# Tuning a minibinder against a Fervidicoccus DUF2175 protein

The target is a DUF2175 domain-containing protein from Fervidicoccus, and the binder is a 75-residue miniprotein.

Target sequence: MVIKHKCIVCGRIFYDGQGYIISRGGMQLEFHSSKCLTKFFTRVFYDSSDISCLNETIKKLLKEYEELNEKRQKNIE

Starting binder: QIVFFFKKISPSKTEFYYRNKNGGYFVMIITKNENGTFTLTVRPASASDFEDAPKVSNDSRDARDRAFDDALKRL

Predicted structure:
Amino acid sequence: MVIKHKCIVCGRIFYDGQGYIISRGGMQLEFHSSKCLTKFFTRVFYDSSDISCLNETIKKLLKEYEELNEKRQKNIE
Amino acid sequence: QIVFFFKKISPSKTEFYYRNKNGGYFVMIITKNENGTFTLTVRPASASDFEDAPKVSNDSRDARDRAFDDALKRL
Repeated sequence: MVIKHKCIVCGRIFYDGQGYIISRGGMQLEFHSSKCLTKFFTRVFYDSSDISCLNETIKKLLKEYEELNEKRQKNIE
Repeated sequence: QIVFFFKKISPSKTEFYYRNKNGGYFVMIITKNENGTFTLTVRPASASDFEDAPKVSNDSRDARDRAFDDALKRL
């Protein structure tokens, strides 16, 4: 069975052997391209005050991109 | 301003160094796992960590993105 992944930033589907699957603690962060990965973490580090806020910022951005991708899908439908 | 540069530590590990807008120093460590996925950890850095490497220009988002992308592709 082929494992499918969905890019956090753009919502594109990609498969094992493509893109980037990033593990941090108990989180798995998925990006179809290095550009999406870079865009995500550049913003994480820009918005974080220090290391202690890093996971919180990651979770905030995950929710933000999830909501954006849901709105895009609803607007198409 | 955020300043990015990187150091290749091993064939499977690259460290990305940056200084955030509040003057904190951080290292993002990306390690390629045997199965092709990546592990990301972050640690604080000191000013001495920044003495030995060229800095990537922080005035251009495209230059930072290209440097980051190039470092990732080398893993």

The target's site spans a strand (Y20 to R24), a helical face (S34 to Y46), and a loop (S48 to D50) leading to I51 and L54. All structures and binding outcomes here are computed, with no experimental measurement behind them. Each round mutates the parent, the best binder so far.

## The second helix and the paired strands

Round 1. Let's talk about F4->Y + L72->I. The pair is predicted to help binding. Binder position 4, on strand 1, gives up a marginal touch on target T42. On helix 2, I72 meets target Y20, S34 and L37, as leucine did. The contacts do not explain the gain. Both mutations carry forward.

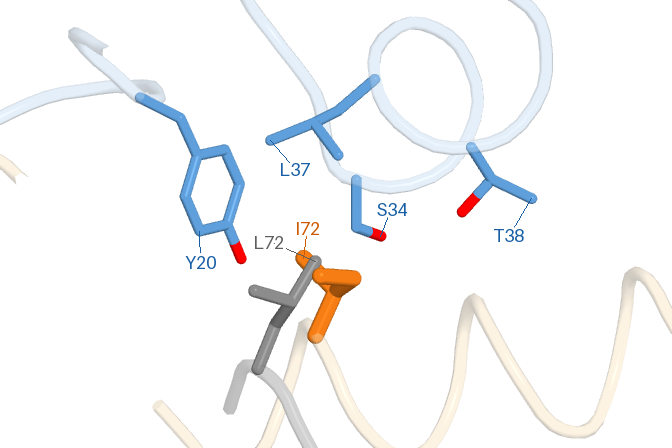
L72->I beside target Y20, S34, L37 and T38, with the old side chain gray, the new one orange and target residues blue. Each close-up shows one of several predicted models, with close polar atoms joined by dashes; a bond that most other predictions lack is treated as absent in the text.

Round 2. Applied to the parent, Y18->F + T37->I is predicted to be detrimental. Binder F18, on strand 2, still rests on target F45, and I37, on strand 4, on target I21. Binder D69 loses its hydrogen bond to the backbone of target K35, but the cause of the decline is unclear.

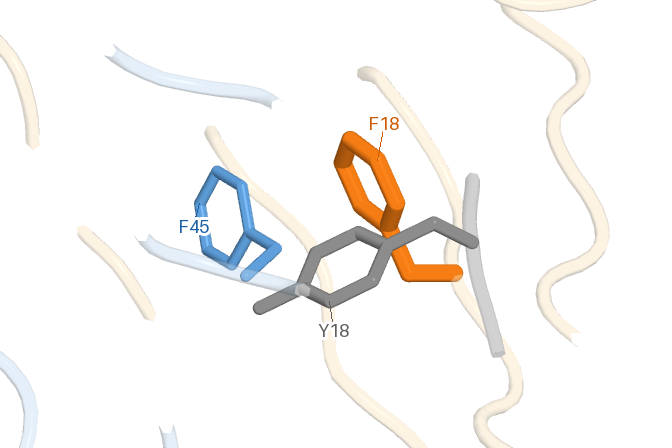
Y18->F beside target F45.

Round 3. The binder carrying T37->W + L75->R underperforms the parent in the model. W37 keeps target I21, reaches target H5 and Q28, and hydrogen-bonds to target D16, while the binder's terminal residue stops grazing target Y20. Binder D69 trades its bond to target K35 for one to Y20, and binder I72 leaves target S34. A disturbed helix 2 may outweigh the added contacts.

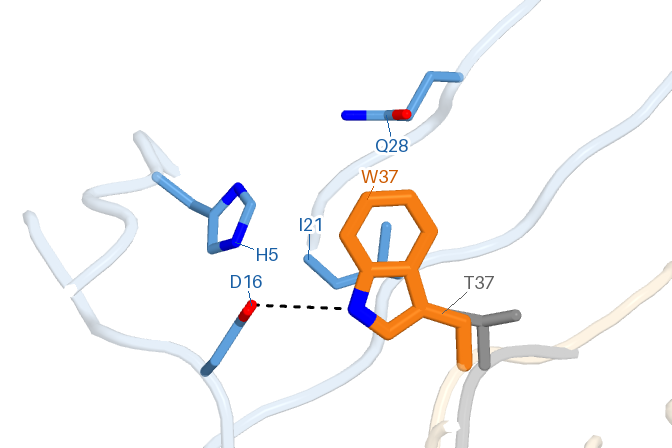
T37->W with target H5, D16, I21 and Q28.

Round 4. Consider L40->S + I72->M, which is expected to hurt binding. On strand 4, S40 keeps the backbone bond to target S23 and contact with R24, but lacks leucine's reach to target I22 and F41. M72 drops target S34, and binder D69 loses its bond to target K35. Lost hydrophobic packing is a plausible cost.

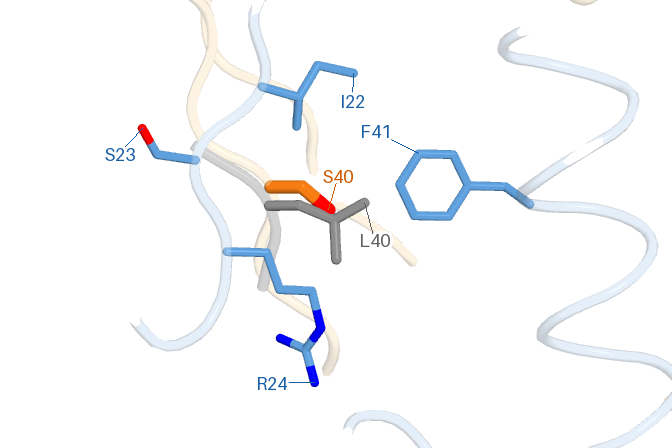
L40->S with target I22, S23, R24 and F41.

## The target's loop and helical face

Round 5. N20->F + V42->T is predicted to be beneficial. On strand 2, asparagine only skimmed the target, whereas F20 lies against target S48, S49, D50, I51 and L54. On strand 4, T42 preserves valine's contacts with target I51 and L54 and adds a hydrogen bond to target R24. Either change could help, and both carry forward. The bond from binder D69 to target K35 disappears here too, so it seems dispensable.

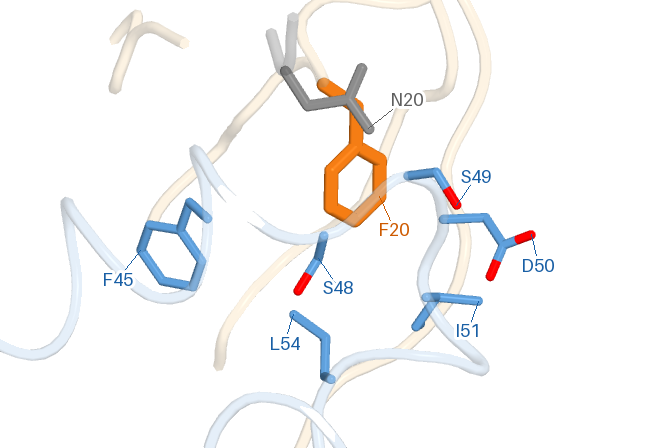
N20->F with target F45, S48, S49, D50, I51 and L54.

Round 6. With A53->K + V56->G, the binder matches the parent in predicted binding. Neither loop position holds a lasting target contact before or after, which probably explains the tie. The parent stays.

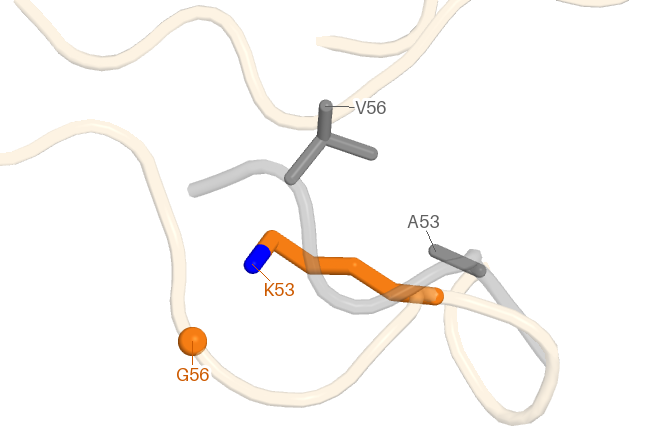
A53->K + V56->G, with no target residue near enough to draw.

Round 7. Take F26->M + F68->A, which hurts modelled binding. On strand 3, M26 retains target F45, I51 and L54. On helix 2, F68 covered target L37, T38, F41 and F45, while alanine merely brushes T38. Binder D69 also loses a salt bridge to target K35. Uncovering the helical face is the likelier problem.

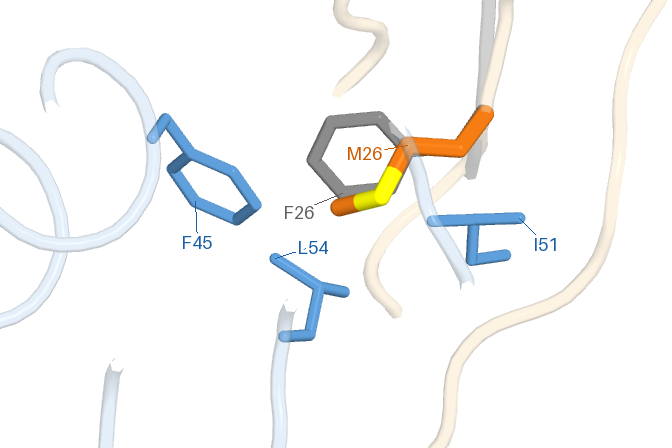
F26->M with target F45, I51 and L54.

Round 8. Applied to the parent, I2->P + F26->M is predicted to benefit binding. Binder loop position 2 has no stable target contact either way, and M26 meets target F45, I51 and L54, as phenylalanine did. Proline might stiffen the loop, or flexible methionine might fit better; the contacts cannot say. Both carry forward, and the result casts further suspicion on F68->A in round 7.

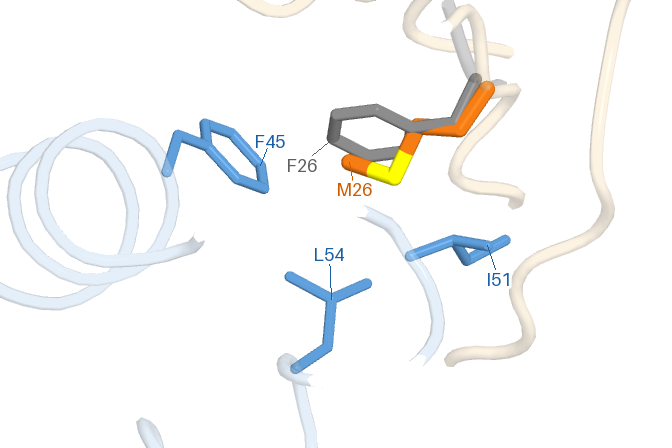
F26->M beside target F45, I51 and L54.

## The binder's sheet and its borders

Round 9. The binder carrying Y4->F + L40->E is computed to perform about like the parent. Position 4 loses a faint contact with target T42. E40 gives up target I22 and F41, but keeps the backbone bond to S23 and forms a salt bridge with target R24. Binder M28, P44 and D65 pick up target F41, I51 and T42, respectively. These gains may offset the lost packing. Neither mutation is kept.

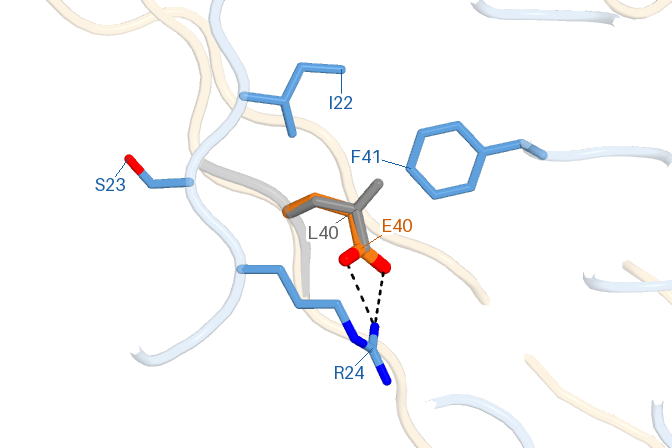
L40->E with target I22, S23, R24 and F41.

Round 10. Let's look at F20->L + N22->D. It is predicted to hurt binding. L20 holds target D50 and I51 but lets go of S48 and S49, although binder loop residue 22 still bonds to target S49. Binder T42 loses target I51, and binder F68 loses target F45. Leucine may be too small to span the loop, and the new negative charge may also cost something.

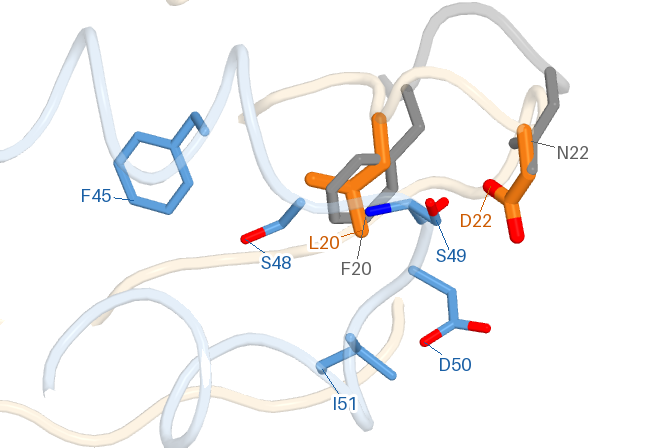
F20->L + N22->D with target F45, S48, S49, D50 and I51.

Round 11. Y18->M + I72->F is predicted to be strongly detrimental. M18 still meets target F45. F72 keeps target Y20 and L37 but exchanges S34 for I22, and binder F68 comes off target T42. The bulky ring may displace helix 2, though these modest shifts do not fully explain so large a drop.

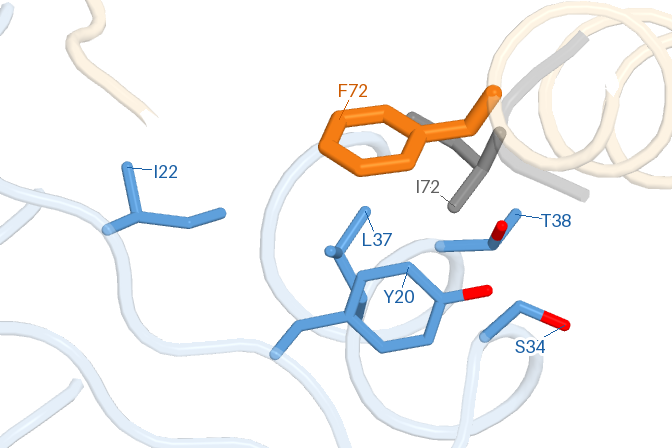
I72->F with target Y20, I22, S34, L37 and T38.

Round 12. With Y4->F + N22->S, the binder is level with the parent in the model. F4 again loses the slight touch on target T42, and S22 reproduces asparagine's hydrogen bond to the backbone of target S49. Either small polar residue appears adequate. The parent stays.

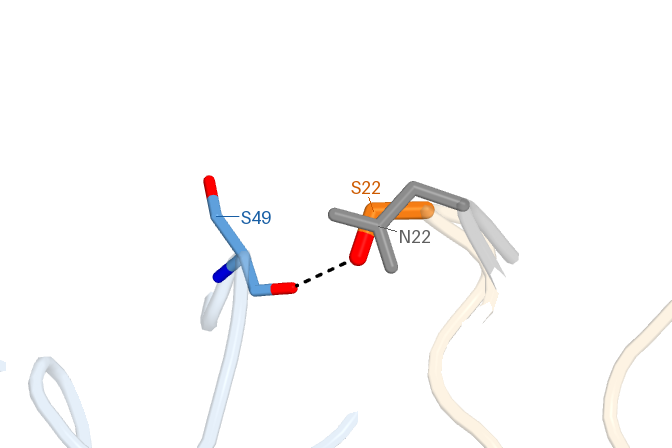
N22->S beside target S49.

Round 13. Consider M28->F + F38->V, which greatly hurts predicted binding. On strand 3, F28 keeps target F45 and adds L54. On strand 4, V38 still touches target Y20 and I22, but its backbone bonds to target I21 and S23 vanish, as does the one from binder L40 to target S23. Broken strand pairing probably contributes, and either mutation could cause it.

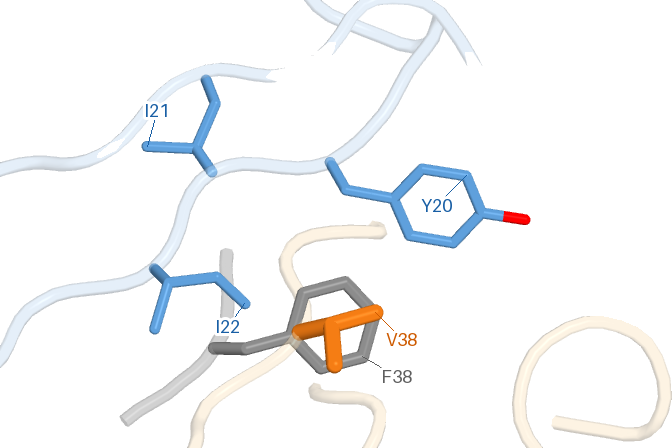
F38->V with target Y20, I21 and I22.

Round 14. Applied to the parent, F20->Y + M28->W is expected to be highly detrimental. Y20 keeps target S48 and I51 but loses S49 and D50. W28 extends beyond target F45 to F41, V44 and L54, while binder M26, L40 and T42 lose target F45, I22 and L54, respectively. Tryptophan may gain its contacts by crowding out its neighbors.

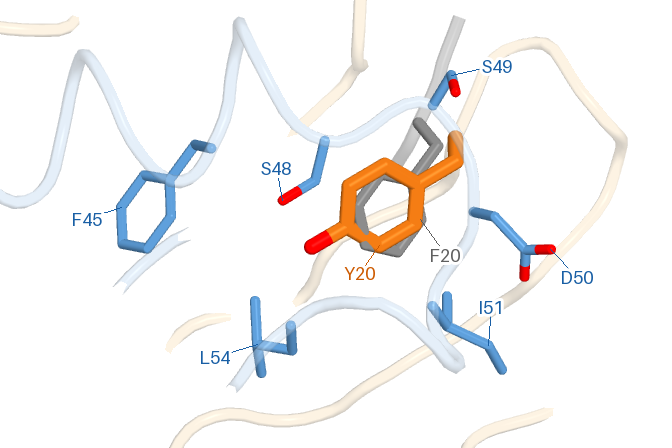
F20->Y with target F45, S48, S49, D50, I51 and L54.

Round 15. The binder carrying M28->F + F38->A falls far below the parent in predicted binding. F28 adds target F41. A38 keeps the backbone pairing but cannot reach target Y20 and I22, and binder L40 also loses target I22. Pairing alone seems insufficient, although the ring at binder position 28 may share the blame.

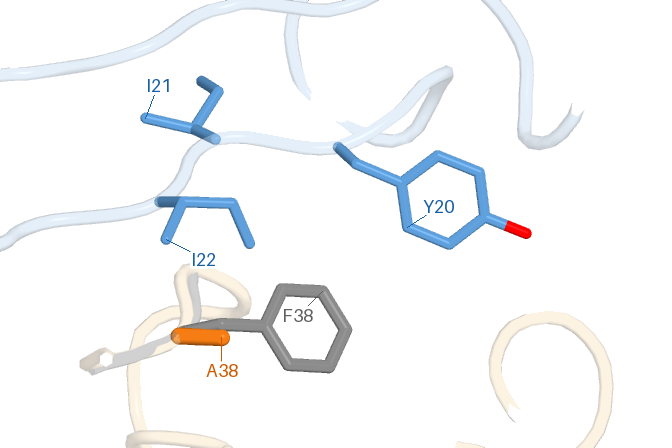
F38->A with target Y20, I21 and I22.

Round 16. Let's talk about F20->D + T42->S. The pair is predicted to hurt binding. Of phenylalanine's partners, D20 retains only target S49. S42 still hydrogen-bonds to target R24 but, lacking threonine's methyl group, leaves target I51 and L54. Binder F16 and K21 gain contacts while M26, F68 and I72 each lose some. Reduced nonpolar coverage is a likely cause.

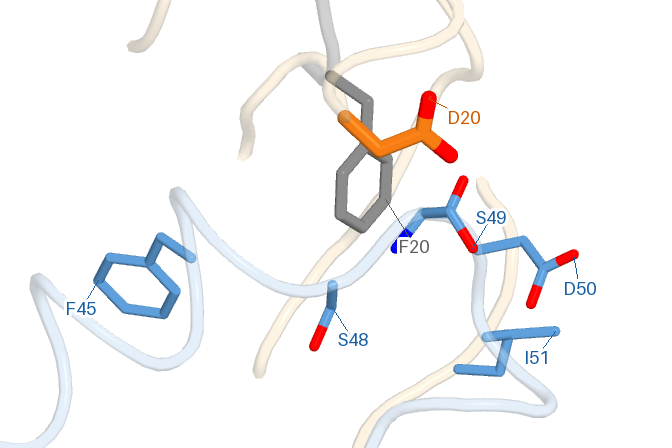
F20->D with target F45, S48, S49, D50 and I51.

## The whole interface

The best design is the one from round 8, carrying I2->P + F4->Y + N20->F + F26->M + V42->T + L72->I. It is predicted to bind far better than the start, and its interface is modelled with confidence.

Final binder: QPVYFFKKISPSKTEFYYRFKNGGYMVMIITKNENGTFTLTTRPASASDFEDAPKVSNDSRDARDRAFDDAIKRL

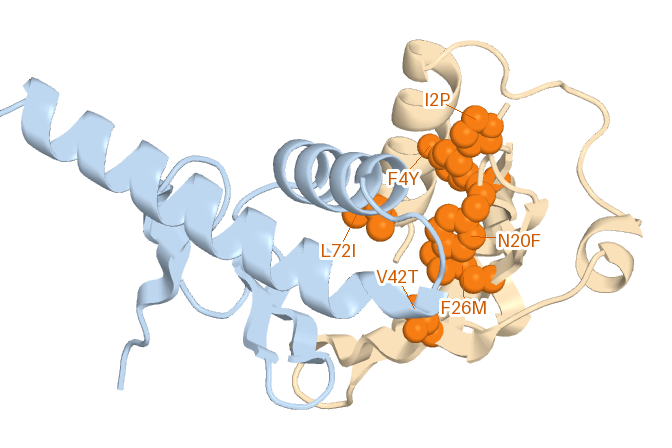
The final complex, with the target pale blue, the binder pale orange and side chains that differ from the start as orange spheres.

The predictions favor a binder whose strand 4 pairs with target I21 and S23, with F38 and L40 covering the neighboring hydrophobic residues. Glutamate at binder position 40 appears tolerable, perhaps because of target R24. Around the target's loop and F45, I51 and L54, they favor binder Y18, phenylalanine at 20, a small neutral hydrogen-bonding residue at 22, and methionines at 26 and 28. Threonine at 42 supplies both a hydroxyl and a methyl group. Against the target's helical face, they favor binder F68 for broad coverage, a mid-sized aliphatic residue such as I72, and D69 to engage target S34 and K35.

The predictions disfavor designs that shrink binder positions 20, 38 or 68, put serine at 40 or 42, or introduce aromatic rings at 28 or 72. Designs that replace Y18 or enlarge T37 also fare worse. Because the mutations come in pairs, each single-position preference remains an inference.